Mutations in a nanobody designed against ORF-27 peptide

The target is ORF-27 peptide from Alphabaculovirus.

Target sequence: MISLNQIIKIVITKSNLHGIHNVKLIDEKNDKIDDFYQAVLIVPPGIGKVFYQGLHVTGRVLRIEGTNVDLIYQKE

Starting nanobody, numbered sequentially along its chain: EVQLVESGGGLVQPGRSLTLSCAASGFTVSSTYMGWYRQAPGKQRELVAAILLREIMYADSVKGRFTISRDNAKNSIYLQMNSLRPEDTALYYCAAVKRFDNDFYWGQGTQVTVSS

Modelled complex:
């Protein structure tokens, strides 16, 4: 179970040009992709990192609505 | 049916101000990722400012000069653009992201031209 403002590990599943990427959450207990949630990652402008499919980053949970999760990129 | 209608663009001198408006229909702006993007000729469309819930984001090049705001009663977002520079010249788009299908909805754009 995830909570608002939780910092969580994610993997990019589809990168997009406009700074909102499809991601999957990574279960901390087993480091495996958690297929229960559907999630997007919002990347603020000015981040000098390239976001591509397969990249592992961290995000902060902004909103949870059923199985749908919005995150904002959290610099490590 | 999702619609976004931008207005407020125009030709202005450097150092002047403009306010862009985006009226939304077919969804509620209060719970939706909304943003202003711009595209200058020969460049990629770039995020200028965005709002989702309590989070507001700005491109570094506009921080301190531009302000995004949301009026839930009018189902609209705005971009107050102060201290305009020639580099701000672009076609400005209102955008919304419909959750979970990751679809961007775009308006037709409003032109902002800043010339000395």

All structures and binding changes described here are computational predictions, not experimental observations.

The first mutant carries V97P in CDR3 and is predicted to bind far more weakly than the starting design, which remains the baseline. The nanobody's Val97 rests against target Ile20, whereas the proline mutant cannot be placed reliably on the target. Proline restricts the backbone and lacks an amide hydrogen, so it may distort the base of the loop.

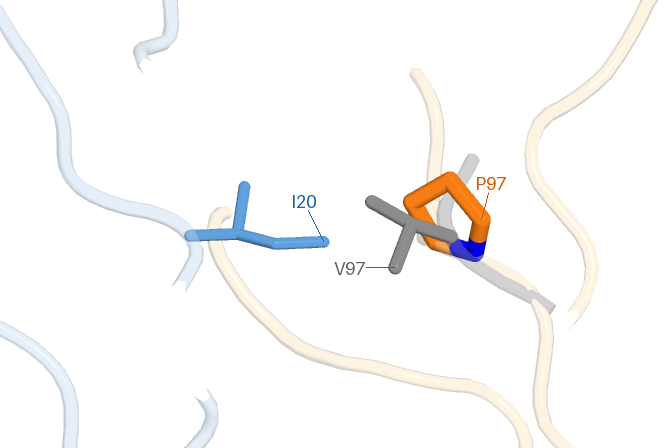
V97P overlaid on the baseline's pose near target Ile20, with the old side chain in gray, the new one in orange and the target in blue. Only one of the repeated predictions is pictured each time, with dashes for its possible hydrogen bonds; the description keeps to bonds found in a majority of the models.

F104N, also in CDR3, is expected to hurt and is set aside. Phe104 lies against target His18 and Ile20, and with asparagine the binding geometry becomes uncertain. A small polar amide is probably a poor substitute for a ring that covers both an imidazole and an aliphatic side chain.

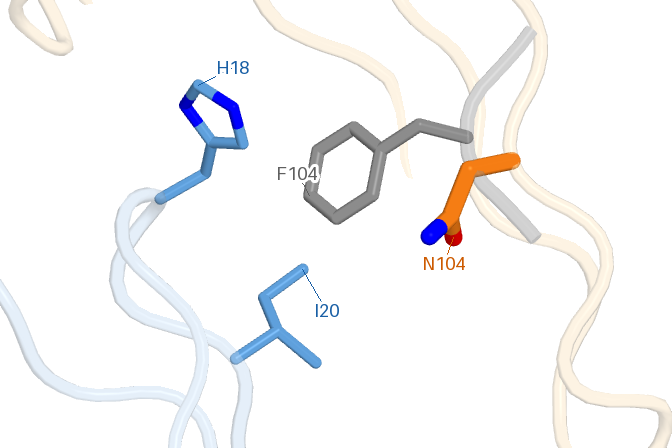
F104N overlaid on the baseline's pose, with target His18 and Ile20.

In CDR1, S31T is predicted to be neutral, leaving the baseline unchanged. Serine and threonine both hydrogen-bond to target Arg63 through their backbone, which probably explains why an extra methyl group on the side chain matters so little.

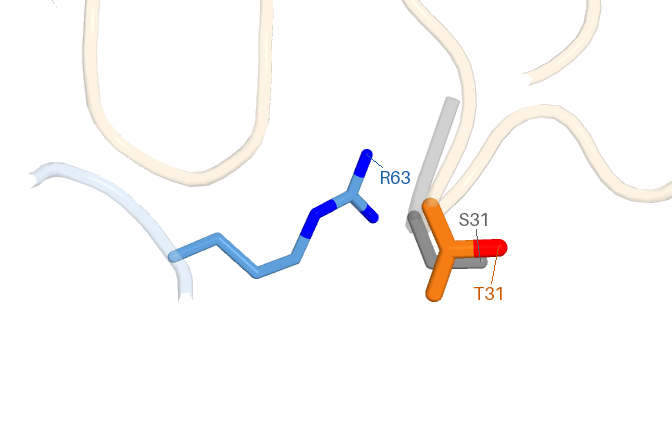
S31T beside target Arg63.

The CDR2 pair Y58I and A59Y comes out behind in the prediction and is dropped. In the baseline, Ala59 sits against target Pro45, while Tyr58 only grazes it. The mutant has no dependable modelled placement. Tyrosine may be too bulky for the alanine's place, but its effect cannot be separated from the loss of the ring at position 58.

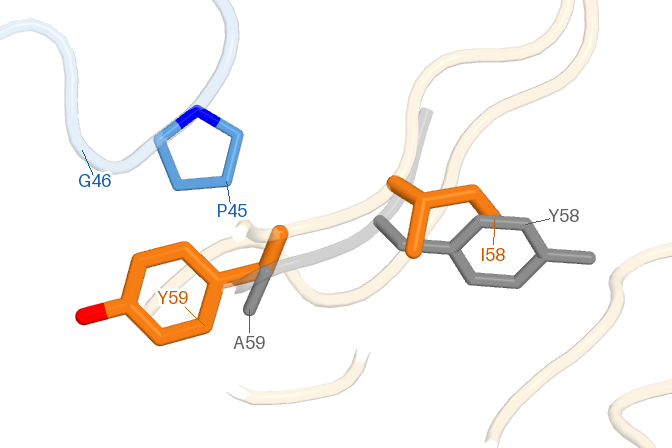
Y58I and A59Y with target Pro45 and Gly46.

Combining F100P and D103L in CDR3 gives a mutant predicted to bind more tightly, and it becomes the baseline. Pro100 keeps little of the phenylalanine's contact with target Asn68, and position 103 has no persistent target partner before or after. The gains appear at the nanobody's Arg99, which adds hydrogen bonds to the backbone of target Gln38 and Val69, meets Val40, and in this model is no longer close to the like-charged Arg63. The altered loop may present Arg99 more favorably, though neither mutation can be credited alone.

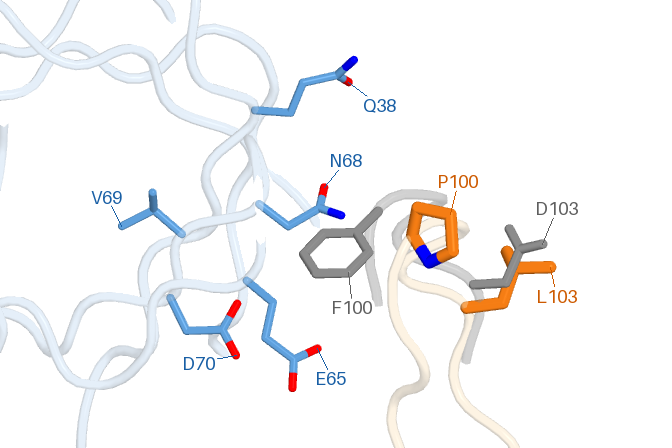
F100P and D103L with target Gln38, Glu65, Asn68, Val69 and Asp70.

L53D, in CDR2, ranks lower than this baseline and is not kept. Leu53 leans on target Arg63, whereas aspartate finds no lasting contact, and the nanobody's Met57 also loses touch with target Pro44. An acid near arginine might suggest a salt bridge, but none appears. Nonpolar packing along the arginine seems more useful here than an opposite charge.

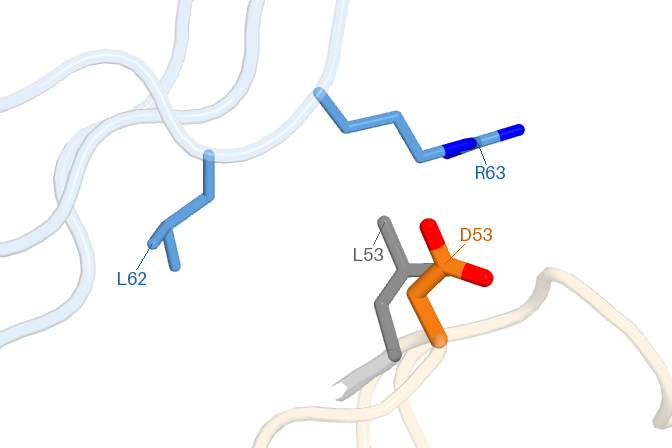
L53D with target Leu62 and Arg63.

Together, T32L in CDR1 and Y58F in CDR2 are predicted to be strongly deleterious, and both are discarded. Thr32 only brushes target Arg63, as Tyr58 does target Pro45, yet the mutant yields no convincing complex. Such marginal contacts do not explain the loss, and either mutation or both could be responsible.

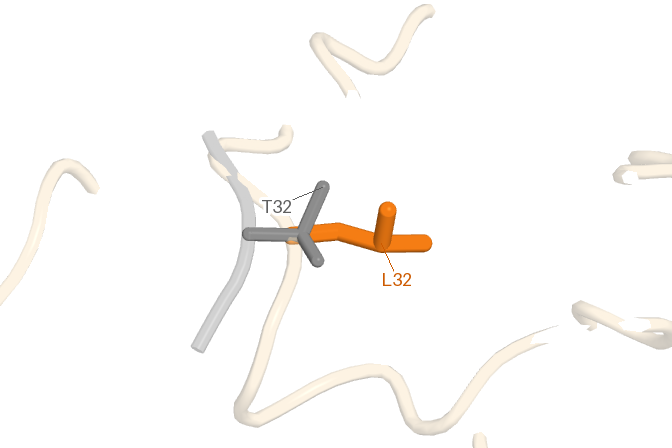
T32L overlaid on the baseline's pose, with no target residue near enough to be drawn.

The CDR2 mutation L52F is expected to help and is carried into the baseline. Leu52 contacts target Asp70, while phenylalanine reaches Ile42, Leu62 and Arg63 as well. Elsewhere, the nanobody's Arg45, Leu53 and Glu55 pick up contacts with target His18, Leu62 and Ile72, respectively. The broad ring plausibly fills space over the target's strands that leucine leaves open, joining neighboring nonpolar contacts into one patch.

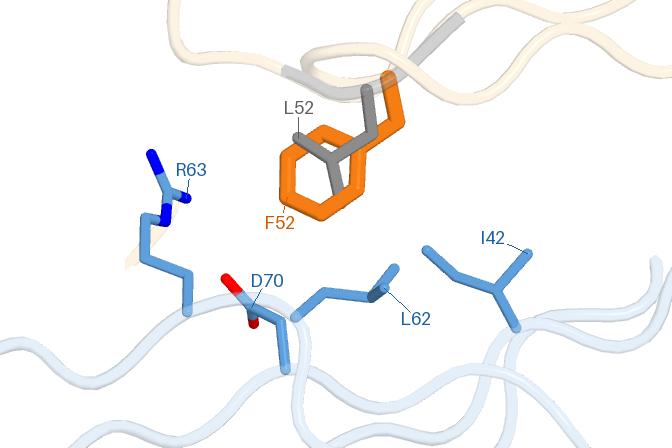
L52F with target Ile42, Leu62, Arg63 and Asp70.

With Y33N in CDR1 and R99N in CDR3, predicted binding is much weaker, so the baseline stands. Tyr33 covers target Ile20 and Ile42. Arg99, although again near target Arg63, forms a salt bridge with Asp70, hydrogen-bonds to the backbone of Gln38 and Val69, and lies against Val40 and Asn68. The mutant's placement is unresolved. Asparagine probably replaces neither the ring's surface nor the arginine's reach and charge, but the share of each loss is unknown.

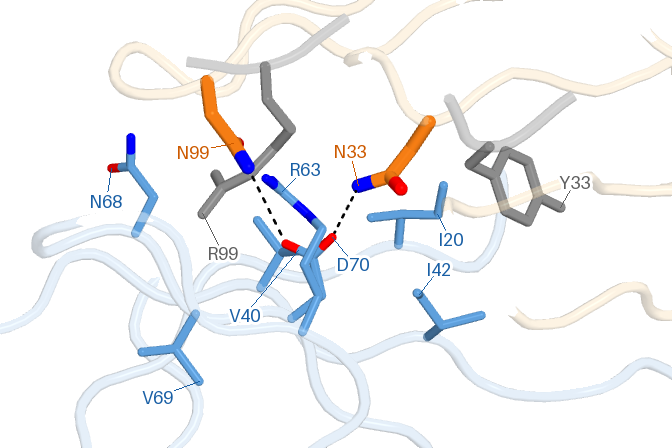
Y33N and R99N with target residues including Ile20, Val40, Ile42, Arg63 and Asp70.

The next mutant pairs S31D in CDR1 with E55Y in CDR2; it ranks far lower and is rejected. Glu55 forms a salt bridge with target Arg60 and touches Leu62 and Ile72, while the backbone of Ser31 bonds to target Arg63. No trustworthy structure emerges for the mutant complex. Tyrosine cannot preserve the charge pair, which is a plausible cause, although Asp31 may contribute.

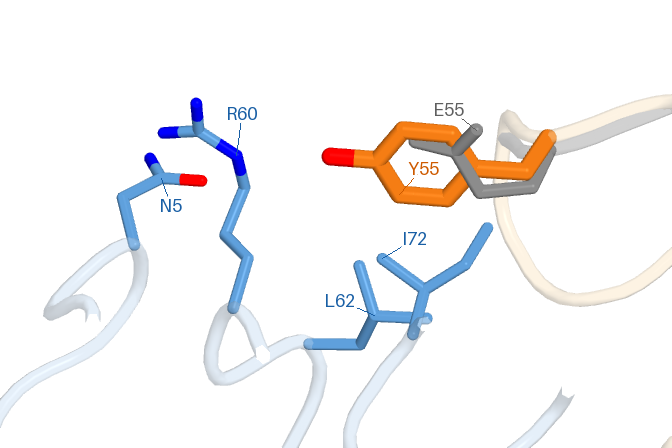
E55Y with target Asn5, Arg60, Leu62 and Ile72.

S31T combined with the CDR2 mutation R54E comes out about level in the prediction, and neither is adopted. Thr31 retains the backbone hydrogen bond to target Arg63. Position 54 has no consistent contact with the target as arginine or as glutamate, which may be why even a charge reversal is tolerated.

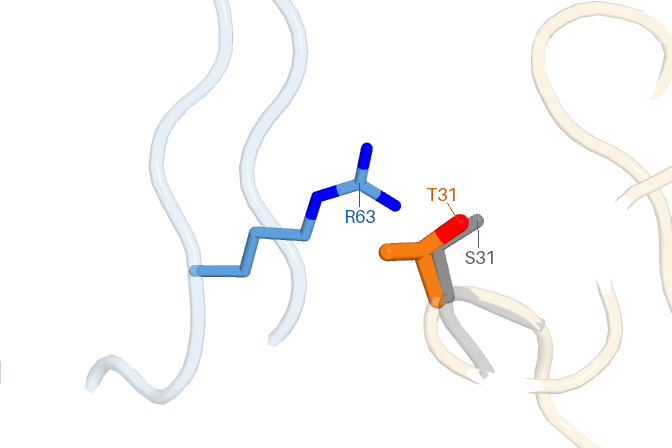
S31T with target Arg63.

Pairing S31T with M57V in CDR2 is expected to hurt greatly, and the baseline is retained. Met57 lies against target Ile42 and Pro44; the mutant's contacts are too uncertain to assign. Because S31T has twice been tolerated, M57V is the likelier cause. Short, branched valine may fail to reach a surface that flexible methionine can follow.

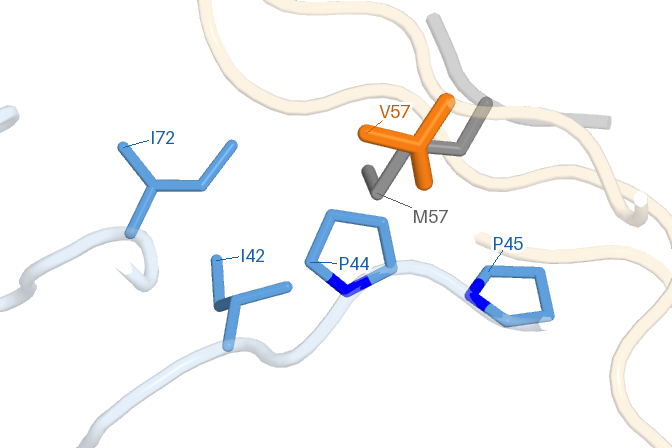
M57V with target Ile42, Pro44, Pro45 and Ile72.

Y33F, in CDR1, leaves predicted binding essentially unchanged, and tyrosine stays. Phenylalanine covers the same target residues, Ile20 and Ile42, suggesting that the ring matters more than its hydroxyl. The nanobody's Ala59 gains contact with target Pro45, while its Arg45 and Arg99 lose packing against target His18 and Asn68, with no evident net effect.

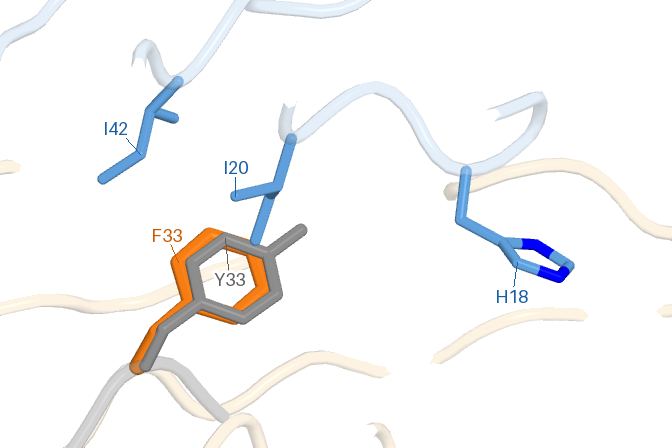
Y33F with target His18, Ile20 and Ile42.

A mutant bearing Y33W in CDR1 and F52I in CDR2 is predicted to bind more weakly and is not taken further. Tryptophan still covers target Ile20 and Ile42. The nanobody's Ile52, however, only skims target Ile42, Leu62 and Arg63 and no longer meets Asp70. The additional contacts that arrived with Phe52 also disappear, although Ala59 gains one with target Pro45. This pattern points toward position 52, but the pair alone cannot establish that.

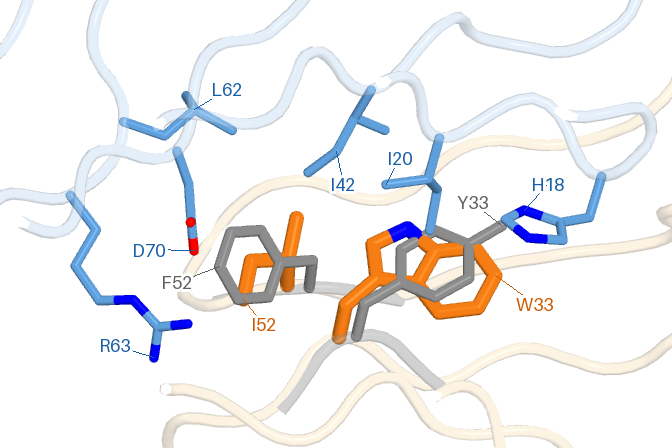
Y33W and F52I with target His18, Ile20, Ile42, Leu62, Arg63 and Asp70.

A59R in CDR2 and N102D in CDR3 are jointly predicted to be deleterious, so neither is kept. Arg59 makes fuller contact with target Pro45 than alanine does. Asn102 rests on target Val40, but aspartate makes only glancing contact with Val40 and Asn22. The nanobody's Arg45 and Phe104 also lose their respective contacts with target His18 and Ile20. These losses may outweigh the gain, though they cannot be assigned to one mutation.

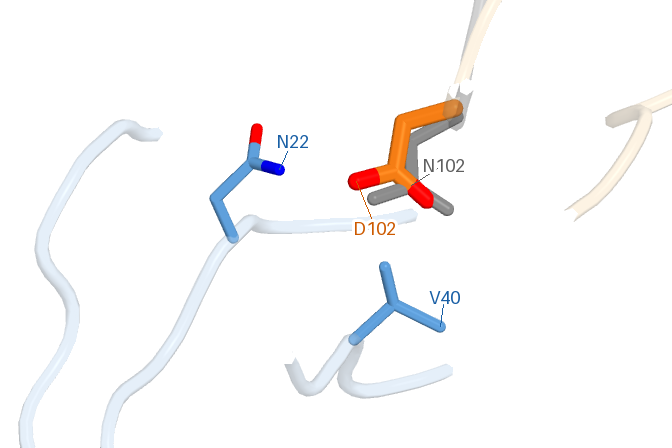
N102D with target Asn22 and Val40.

Y33V, in CDR1, falls far behind in the prediction and is discarded. The mutant cannot be positioned with any assurance. Valine is hydrophobic, but it is probably too short to span target Ile20 and Ile42 as the aromatic rings do.

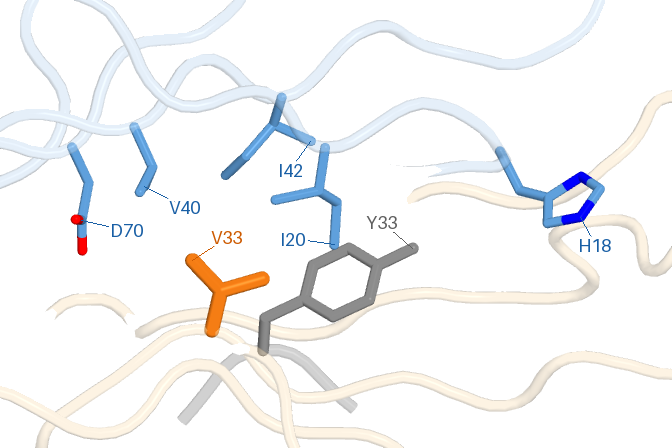
Y33V with target His18, Ile20, Val40, Ile42 and Asp70.

The CDR3 mutant V97L is predicted to bind much more tightly and becomes the baseline. Leucine, like valine, rests against target Ile20. The nanobody's Ala59 gains contact with target Pro45, while its Arg99 and Asn102 lose packing against target Asn68 and Val40. The longer side chain may fit more snugly beside Ile20, but the contacts alone do not account for so large a gain.

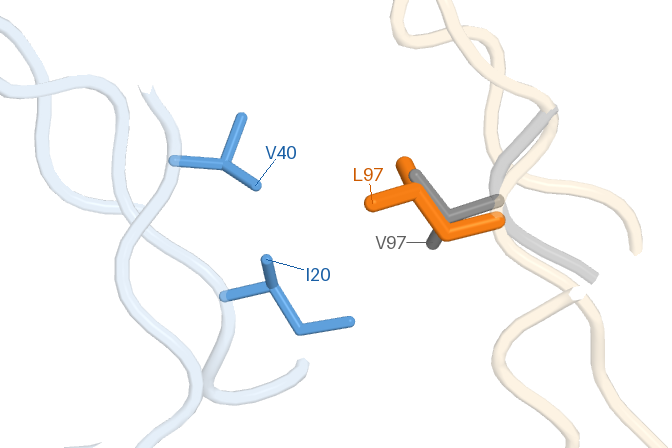
V97L with target Ile20 and Val40.

On this baseline, Y33W alone is predicted to be neutral and is not adopted. The indole keeps tyrosine's contacts with target Ile20 and Ile42, although the nanobody's framework residue Trp106 loses contact with target His18. Tolerance of tryptophan here supports the inference that F52I caused the earlier pair's decline, with the caveat that the baselines differ.

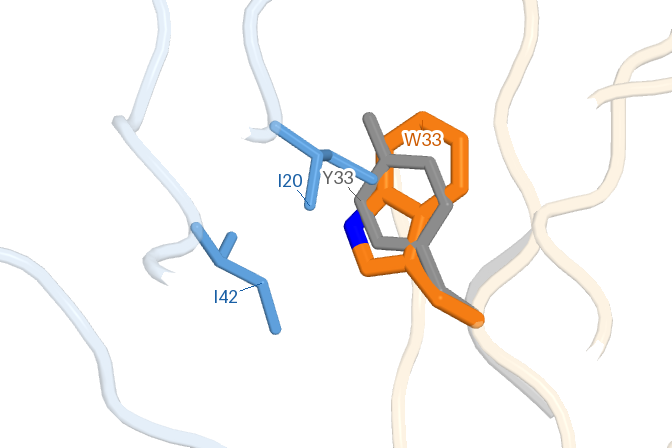
Y33W with target Ile20 and Ile42.

The best design overall carries L52F, V97L, F100P and D103L. It is predicted to bind far more tightly than the starting nanobody, and its interface is modelled with confidence.

Final sequence: EVQLVESGGGLVQPGRSLTLSCAASGFTVSSTYMGWYRQAPGKQRELVAAIFLREIMYADSVKGRFTISRDNAKNSIYLQMNSLRPEDTALYYCAALKRPDNLFYWGQGTQVTVSS

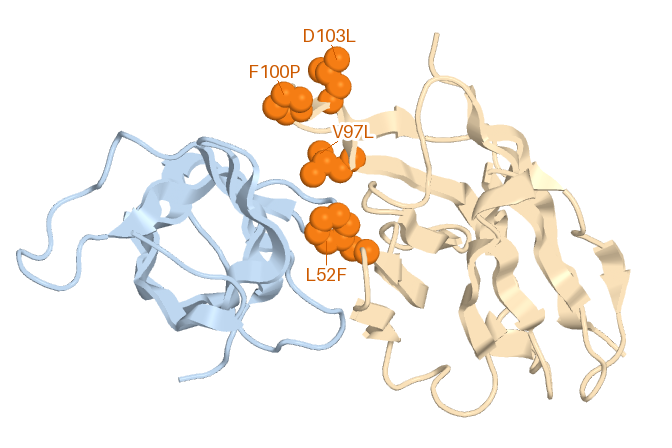
The whole final complex, with the target in pale blue, the nanobody in pale orange and the side chains that differ from the start as orange spheres.

Against this target, the predictions favor a binder that covers the exposed nonpolar side chains of the strands with residues large enough to reach them. Leucine at binder position 97 suits target Ile20, and phenylalanine at 52 spans target Ile42, Leu62, Arg63 and Asp70. Position 33 calls for an aromatic ring over target Ile20 and Ile42, with tyrosine, phenylalanine and tryptophan about equally acceptable. The predictions also favor keeping Leu53 against target Arg63, Phe104 against target His18 and, probably, Met57 against target Ile42 and Pro44. The framework adds contacts not tested by mutation, from Tyr37 and Trp106 to target His18 and from Leu47 to target Pro45.

Polar contacts accompany this packing. The binder's Arg99 pairs with target Asp70 and bonds to the target backbone, in a loop favored when it carries Pro100 and Leu103 together, and its Glu55 pairs with target Arg60. Both charges appear worth preserving, although each was removed only alongside another mutation. Threonine at 31 and glutamate at 54 are tolerated without predicted benefit. The predictions disfavor proline at 97, small side chains at 33, and the replacement of nonpolar packing with short polar residues, as with aspartate at 53 or asparagine at 104.